Student: The target's chain ends in a phenylalanine, a bulky greasy ring at the edge of the site a nanobody is meant to cover. The target is aspartate dehydrogenase from Sporofaciens musculi, perhaps only one domain of it.
Target sequence: MFHLFRKTKINPVTEKYDPNIQKPVLRCSICTGEQVAGFKDLHTGKFTDIMLIRNEKDLEAFKEQYGVTELTKEF
Starting nanobody: QVQLAESGGGLVQAGGSLRLSCAASGRTDGILTLGWFRQAPGKERDFVAGIFLLLGIIYYADSVKGRFTITRDNYKNTLYLQMDSLKPEDTAVYYCKGVLRGGGGGGRDSVWGQGTLVTVSS

Co-folded model of the target and the binder:
Amino acid sequence: MFHLFRKTKINPVTEKYDPNIQKPVLRCSICTGEQVAGFKDLHTGKFTDIMLIRNEKDLEAFKEQYGVTELTKEF
Amino acid sequence: QVQLAESGGGLVQAGGSLRLSCAASGRTDGILTLGWFRQAPGKERDFVAGIFLLLGIIYYADSVKGRFTITRDNYKNTLYLQMDSLKPEDTAVYYCKGVLRGGGGGGRDSVWGQGTLVTVSS
Repeated sequence: MFHLFRKTKINPVTEKYDPNIQKPVLRCSICTGEQVAGFKDLHTGKFTDIMLIRNEKDLEAFKEQYGVTELTKEF
Repeated sequence: QVQLAESGGGLVQAGGSLRLSCAASGRTDGILTLGWFRQAPGKERDFVAGIFLLLGIIYYADSVKGRFTITRDNYKNTLYLQMDSLKPEDTAVYYCKGVLRGGGGGGRDSVWGQGTLVTVSS
């Protein structure tokens, strides 16, 4: 779905998700303090862990890589 | 090393309010979360409310939503728990817990304060 002018090197969005099937979620563990960005299946509720968020740069990288503007926070 | 010191506990009548403080000192830049837990006599320590410091995300246990509020003062490295509409079942020792970024081995460390007693009389 994405256009590449130098397709072997850089993409504006390098991964995709289907917003009709899944939603972007930031899962926050109270016990460990970890924050994990990923996707939750809208039908089954299954969460797929994509990226551990260790700083604000990680969160922005996740958003840019997947074309995500907002994540729902879940605990 | 990180130290946590709680204060603000006391005796209050049902319906009343208290504000707890958790002052963090030492190497506080490694703290990932700060949170409040409580332990009533004969019970396990239960989560009350906490904050994920990086993004400022706050989470409350269902039993205290709408009655308790977390705030913080970054200059003082202090987390506050405003407790309103207190009930006798809120009686407990309240502990502050910090979850720390692990060492080079990737583990997680935590630190607890000494606790502050809250007693809510009917």
What surrounds that ring?

Tutor: Phe75 sits near a strand and loop running from Cys28 to Gln35, with Ile53, Arg54 and Asn55 close by. So the site mixes greasy patches with exposed backbone and a few polar or charged groups. Numbers simply count along each chain. Everything here, structures and outcomes alike, is computed; nothing has been measured. The starting nanobody is the first baseline, and its modelled placement on the target is not trustworthy.

Student: The first round changes two residues in the binder's second loop, CDR2. With alanine in place of Phe52 and leucine in place of Tyr59, is binding to the target tightened or loosened?

Tutor: Loosened, according to the prediction, so the baseline stays. Both mutations remove an aromatic ring, which may cost greasy contact. Neither version has a reliable pose, so the contacts can't confirm that.

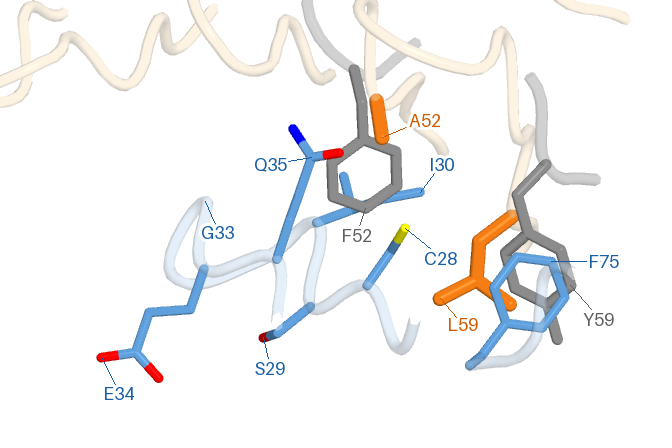
Phe52 to alanine and Tyr59 to leucine, old side chains gray and new ones orange, near the target's Ile30, Gln35 and Phe75 in blue. Each close-up shows one of several predicted models, with close polar atoms joined by dashes; some don't hold up in repeat predictions, and the text doesn't count them.

Student: Next, glutamate in place of Leu32 in CDR1 and asparagine in place of Val99 in CDR3. Does this variant show enhanced affinity over the baseline?

Tutor: No, its predicted affinity is diminished, and the baseline is kept. Both mutations swap a greasy side chain for a polar or charged one, a plausible handicap at a partly greasy site. Again, no dependable contacts exist to test the idea.

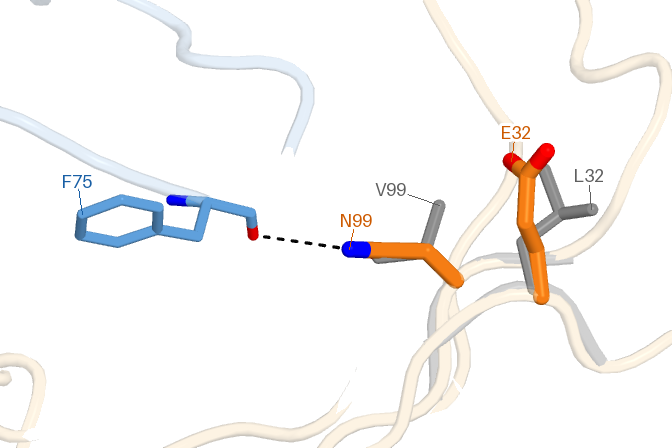
Leu32 to glutamate and Val99 to asparagine, with the old binder laid onto the new pose and the target's Phe75 shown.

Student: Now asparagine in place of Phe52 in CDR2, with histidine in place of Arg108 in CDR3. Does the pair render the binder less effective at binding the target?

Tutor: Yes, less effective, as modelled; the baseline doesn't move. Asparagine is smaller and polar where phenylalanine is large and greasy, which may be the trouble. The poses are too uncertain to divide the blame between the two mutations.

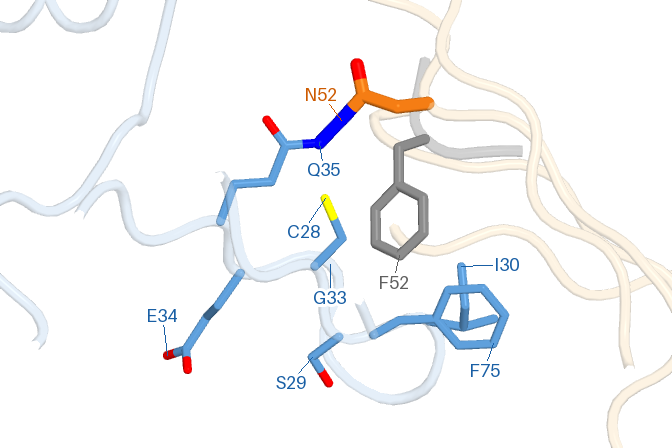
Phe52 to asparagine, near the target's Cys28, Ile30, Gln35 and Phe75.

Student: The following round puts histidine in place of both Leu54 and Leu55, neighbours in CDR2. Is the binder improved?

Tutor: It appears not; predicted binding worsens, and the baseline stands. Histidine is more polar than leucine, so greasy contact may suffer. With no pose to rely on before or after, that remains a guess from chemistry.

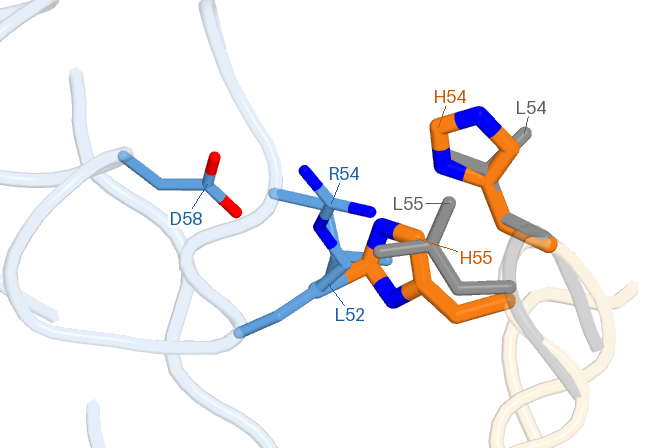
Leu54 and Leu55 to histidine, with the old binder laid onto the new pose near the target's Leu52, Arg54 and Asp58.

Student: Staying in CDR2, take valine in place of Leu54 and lysine in place of Ile58. I'm curious whether this leaves the target bound more firmly than the baseline does.

Tutor: Yes, more firmly, by the prediction, and this variant becomes the baseline. A usable pose now appears: Val54 rests against the target's Asn55, while Lys58 only grazes Phe75. Valine is smaller than leucine and may fit more easily, but the two mutations can't be separated.

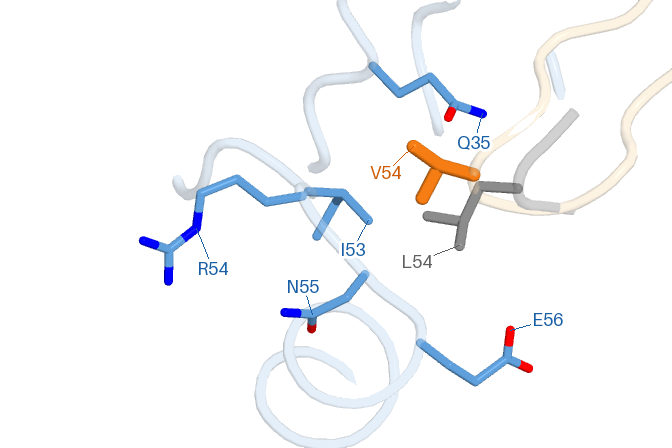
Leu54 to valine, near the target's Gln35, Ile53, Arg54 and Asn55.

Student: On that new baseline, phenylalanine replaces Leu32 in CDR1 and serine replaces Gly106 in CDR3. Is the variant predicted to bind the target more strongly?

Tutor: No, it appears to bind much more weakly, so the baseline is unchanged. Leu32 touches the target's Thr32 and Gly33 only lightly, and Gly106 has no lasting contact. The variant's pose is unreliable, so the contacts don't explain so large a drop.

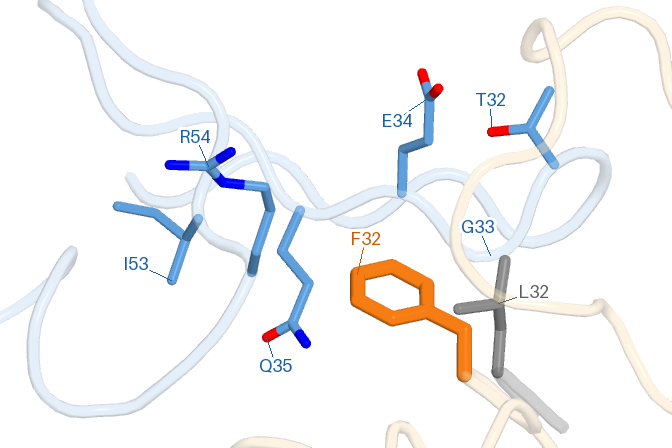
Leu32 to phenylalanine, near the target's Thr32, Gly33 and Glu34.

Student: Phenylalanine in place of Leu32 returns, this time with glutamate in place of Leu53 in CDR2. Is binding tightened or loosened?

Tutor: Loosened, and by a wide margin in the prediction; the baseline holds. Leu53 has no settled contact to lose, and the variant again lacks a trustworthy pose. The larger ring at 32 may not fit this version of the binder, though each time it has come with a partner.

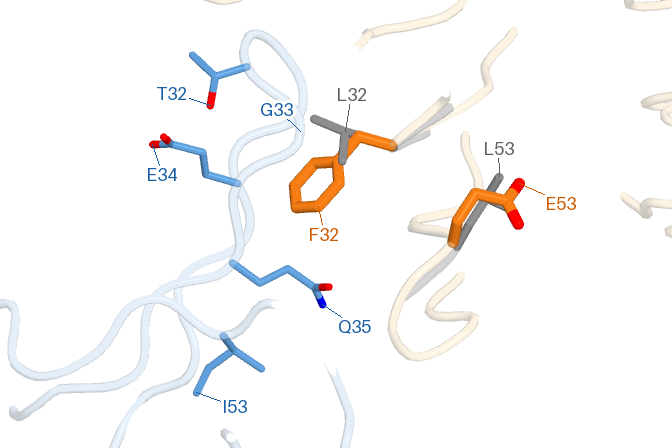
Leu32 to phenylalanine and Leu53 to glutamate, near the target's Thr32, Gly33 and Gln35.

Student: Keep glutamate in place of Leu53, restore Leu32, and put phenylalanine in place of its CDR1 neighbour Thr33. Does this variant show enhanced affinity over the baseline?

Tutor: Yes, greatly enhanced, as predicted, and it becomes the baseline. Thr33 lies against the target's Gly33; Phe33 lies against Ile30 instead, a greasy partner that suits a ring. Val54 and Leu55 also gain contact with the target's Ile53. Glu53 makes no steady contact, but its share in the gain isn't isolated.

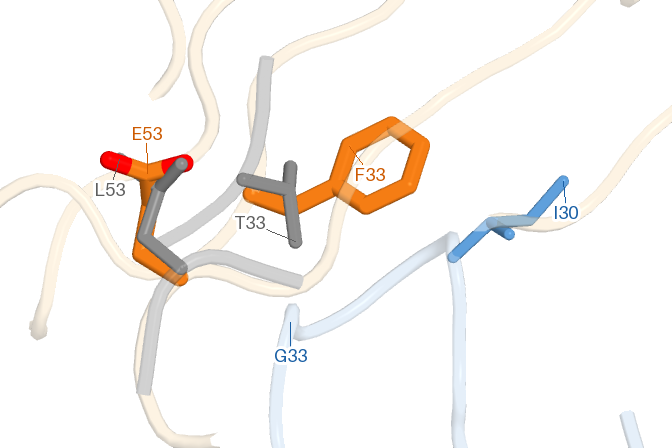
Thr33 to phenylalanine and Leu53 to glutamate, near the target's Ile30 and Gly33.

Student: With Phe33 in place, phenylalanine in place of Leu32 comes back, joined by serine for Gly56 in CDR2 and serine for Arg108 in CDR3. Does the trio render the binder less effective?

Tutor: No, more effective, by the prediction; this is the new baseline. Leu32 leans on the target's Gly33, whereas Phe32 covers both Gly33 and Glu34. Phe33 shifts from Ile30 back to Gly33, and Val54 gains a backbone hydrogen bond to Gln35, while Leu55 gives up Gln35 and Ile53. Neither serine makes steady contact. Phe32 may depend on its surroundings, since it loses in both earlier appearances.

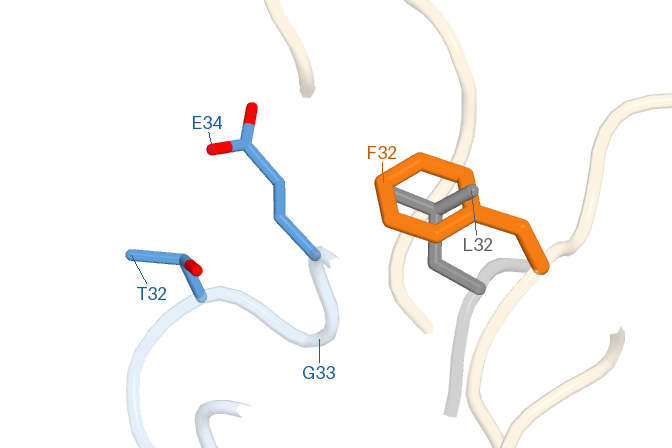
Leu32 to phenylalanine, near the target's Thr32, Gly33 and Glu34.

Student: Now serine in place of Asp29 in CDR1 and glutamate in place of Leu100 in CDR3. Is the binder improved?

Tutor: It appears not; the prediction barely changes, and the baseline is kept. Neither position holds steady contact with the target before or after, which fits the result, even though both mutations alter charge.

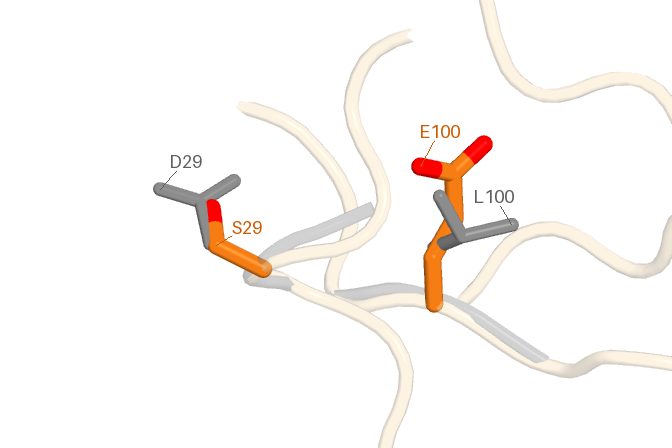
Asp29 to serine and Leu100 to glutamate, with no target residue close enough to be drawn.

Student: A triple next: tryptophan in place of Phe33 in CDR1, leucine in place of Phe52 in CDR2 and tyrosine in place of Arg101 in CDR3. Does it leave the target bound more firmly than the baseline does?

Tutor: No, far less firmly, in the model's estimate; the baseline survives. In it, Phe52 lies across the target's Cys28, Ser29, Ile30, Gly33, Gln35 and Phe75, and the Arg101 side chain hydrogen-bonds to the backbone of Arg54. Leucine lacks the ring and tyrosine the positive charge, so both contacts may suffer. The variant's pose is unreliable, and no single mutation can be blamed.

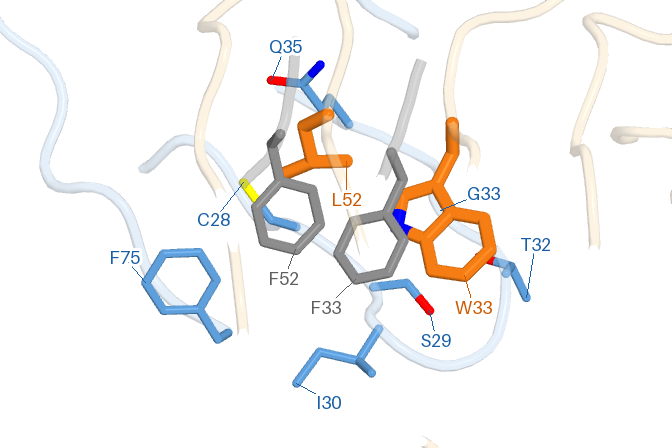
Phe33 to tryptophan and Phe52 to leucine, near the target's Ile30, Gly33, Gln35 and Phe75.

Student: Another triple: tyrosine in place of Phe52 and phenylalanine in place of Tyr59, both in CDR2, plus isoleucine in place of Val99 in CDR3. Is it predicted to bind more strongly?

Tutor: No, it appears to bind far more weakly, so the baseline remains. Tyr59 normally sits against the target's Ile30 and Phe75, and Val99 against Thr32. These swaps are small: one hydroxyl gained, one lost, and a slightly larger side chain at 99. The added polarity at 52 may hurt, but without a sound pose that is tentative.

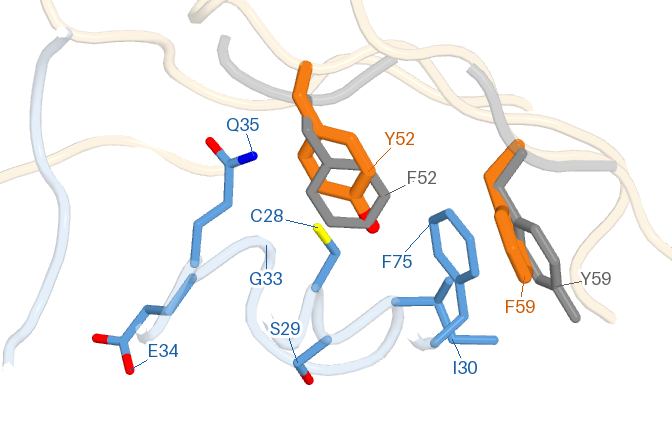
Phe52 to tyrosine and Tyr59 to phenylalanine, with the variant laid onto the earlier pose near the target's Ile30, Gln35 and Phe75.

Student: The same three positions change again: isoleucine for Phe52, arginine for Tyr59 and isoleucine for Val99. Is binding tightened or loosened?

Tutor: Loosened, severely, by the prediction, and the baseline stays. Isoleucine at 52 is greasy but not aromatic, and arginine brings a charge to where Tyr59 meets Ile30 and Phe75. Either could plausibly hurt, but the three arrive together and the pose is not dependable.

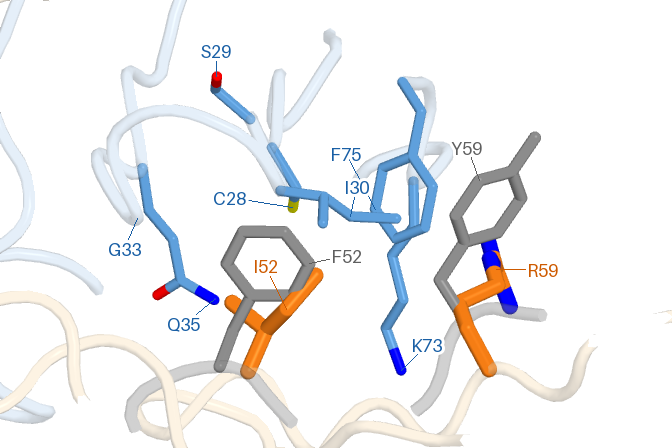
Phe52 to isoleucine and Tyr59 to arginine, near the target's Ile30, Gln35, Lys73 and Phe75.

Student: Two CDR3 mutations follow: serine in place of Gly106 and alanine in place of Asp109. Does the variant show enhanced affinity?

Tutor: No, its predicted affinity is comparable, and the baseline is retained. Neither residue keeps contact with the target in either version, so there is little at the interface to disturb.

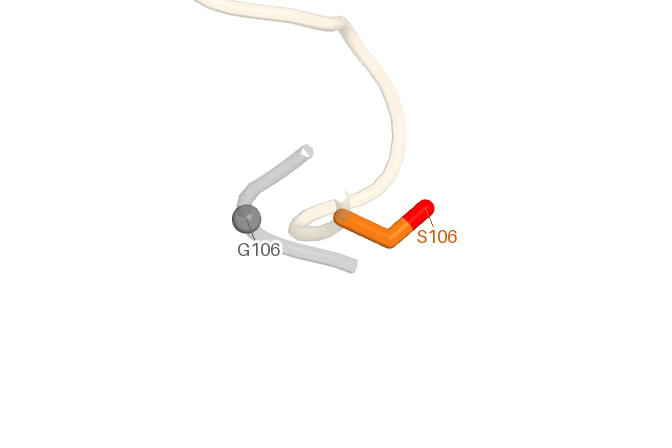
Gly106 to serine, with no target residue close enough to be drawn.

Student: Then three neighbours in CDR2: serine for Phe52, histidine for Glu53 and glutamine for Val54. Do they render the binder less effective?

Tutor: Yes, far less effective, as modelled; the baseline is untouched. Val54 hydrogen-bonds through its backbone to Gln35 and touches the target from Ile53 to Glu56, while Glu53 only brushes Gln35 and Arg54. Serine and glutamine put polar groups where greasy ones sit, a likely penalty, though the variant's pose is unreliable.

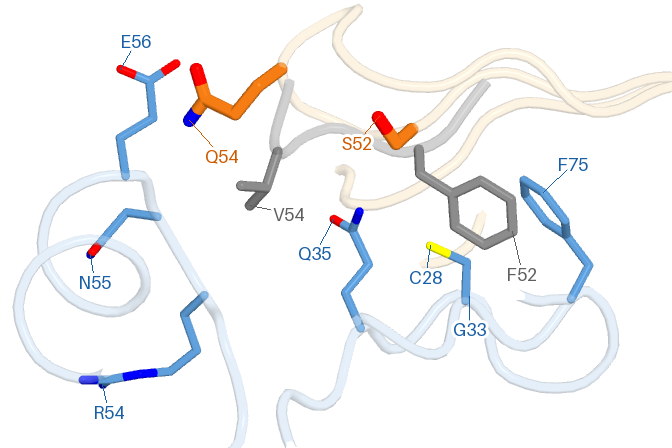
Phe52 to serine and Val54 to glutamine, with the variant laid onto the earlier pose near the target's Gln35, Arg54, Asn55 and Phe75.

Student: Phenylalanine in place of Leu55 in CDR2, with tyrosine again in place of Arg101 in CDR3. Is the binder improved?

Tutor: It appears not; predicted binding worsens sharply, and the baseline stays. Phe55 actually gains contacts, reaching Leu26 and Lys73 as well as the Leu59 that Leu55 already touches. Tyr101 still lies against Arg54 but loses the hydrogen bond to its backbone. That loss may matter, and more contact evidently doesn't guarantee a better prediction.

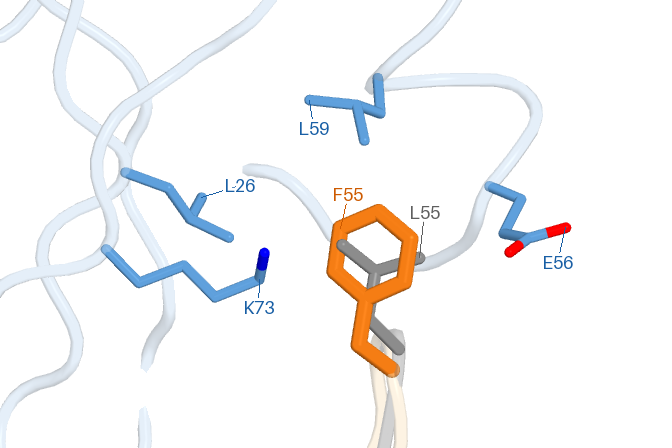
Leu55 to phenylalanine, near the target's Leu26, Glu56, Leu59 and Lys73.

Student: Next, leucine for Phe32 and threonine for Phe33 in CDR1, with isoleucine for Val54 in CDR2. Is the target bound more firmly?

Tutor: No, far less firmly, by the prediction, so the baseline holds. Leu32 loses Glu34, and Thr33 still meets Gly33 but with a smaller, more polar side chain. Ile54 keeps Arg54 and Asn55 but loses the hydrogen bond to Gln35. Lys97, itself unchanged, also loses its hydrogen bond to the backbone of Cys31. The damage is spread too widely to pin on one mutation.

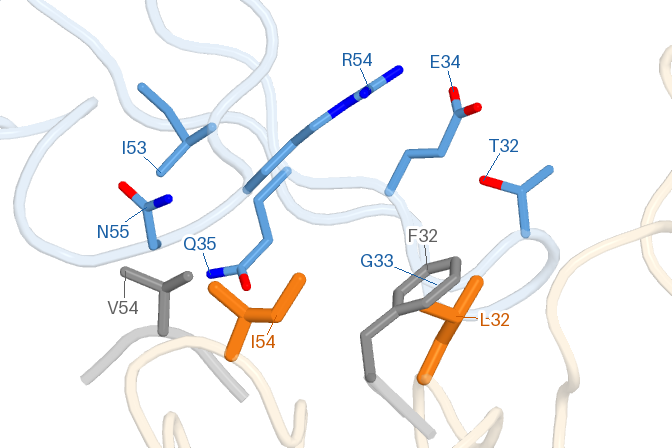
Phe32 to leucine and Val54 to isoleucine, near the target's Gly33, Glu34, Gln35 and Asn55.

Student: Finally, methionine in place of Phe52 and aspartate in place of Glu53, both in CDR2. Is this variant predicted to bind more strongly?

Tutor: No, it appears to bind far more weakly, and the baseline is kept. Methionine is greasy but has no ring, and aspartate keeps the charge on a shorter side chain. Since Glu53 makes only slight contact, position 52 is the likelier culprit, but that is an inference without a firm pose behind it.

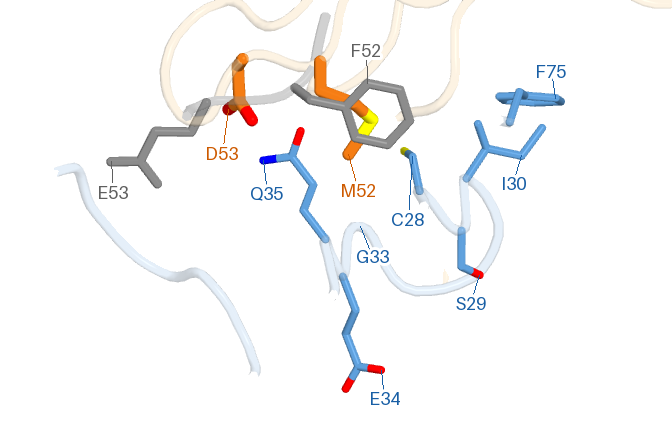
Phe52 to methionine and Glu53 to aspartate, near the target's Ile30, Gln35, Arg54 and Phe75.

Student: So which design finishes on top?

Tutor: The one that adds Phe32, Ser56 and Ser108 to the Phe33 baseline. It is predicted to be far better than the start, with a moderately confident interface.
Final nanobody: QVQLAESGGGLVQAGGSLRLSCAASGRTDGIFFLGWFRQAPGKERDFVAGIFEVLSIKYYADSVKGRFTITRDNYKNTLYLQMDSLKPEDTAVYYCKGVLRGGGGGGSDSVWGQGTLVTVSS

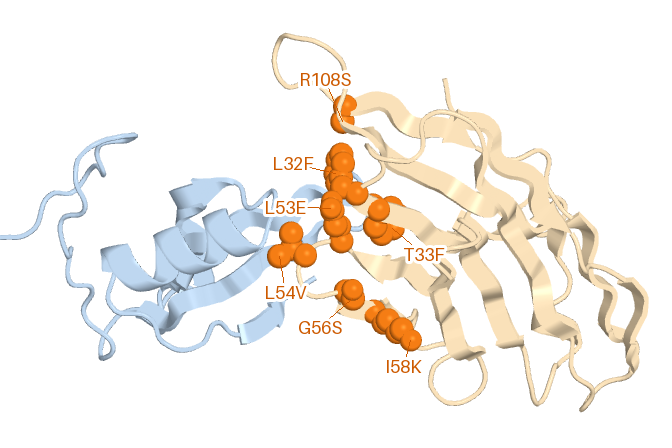
The whole modelled complex, target pale blue and binder pale orange, with side chains that differ from the start as orange spheres.

Student: What does this target want from a binder?

Tutor: The predictions favor a phenylalanine at 52, set among Ile30, Gln35 and Phe75. Every replacement tried there, whether small, polar, greasy without a ring, or tyrosine, ranks worse, though always alongside another mutation. Tyr59 supports it against Ile30 and Phe75, and its replacements also fare badly in company.

They also favor phenylalanines at 32 and 33 together, over Gly33 and Glu34; Phe32 without Phe33 does poorly. At 54, compact valine looks best, touching the Ile53 to Glu56 stretch and bonding to Gln35 through its backbone. Leucine at 55 seems preferable to histidine or phenylalanine, and valine at 99 to asparagine or isoleucine, again with partners clouding the verdict.

Arg101 and Lys97 offer side-chain hydrogen bonds to the target's backbone, at Arg54 and Cys31. Tyrosine at 101 loses twice, both times in company, so keeping the arginine is the safer bet; Lys97 is never replaced. What to avoid, then, is polar or ringless side chains at 52, and bulk added on the assumption that more contact is better. Positions 29, 100, 106 and 109 look tolerant in the final design, so they are freer to vary but unlikely to add much through the changes tried.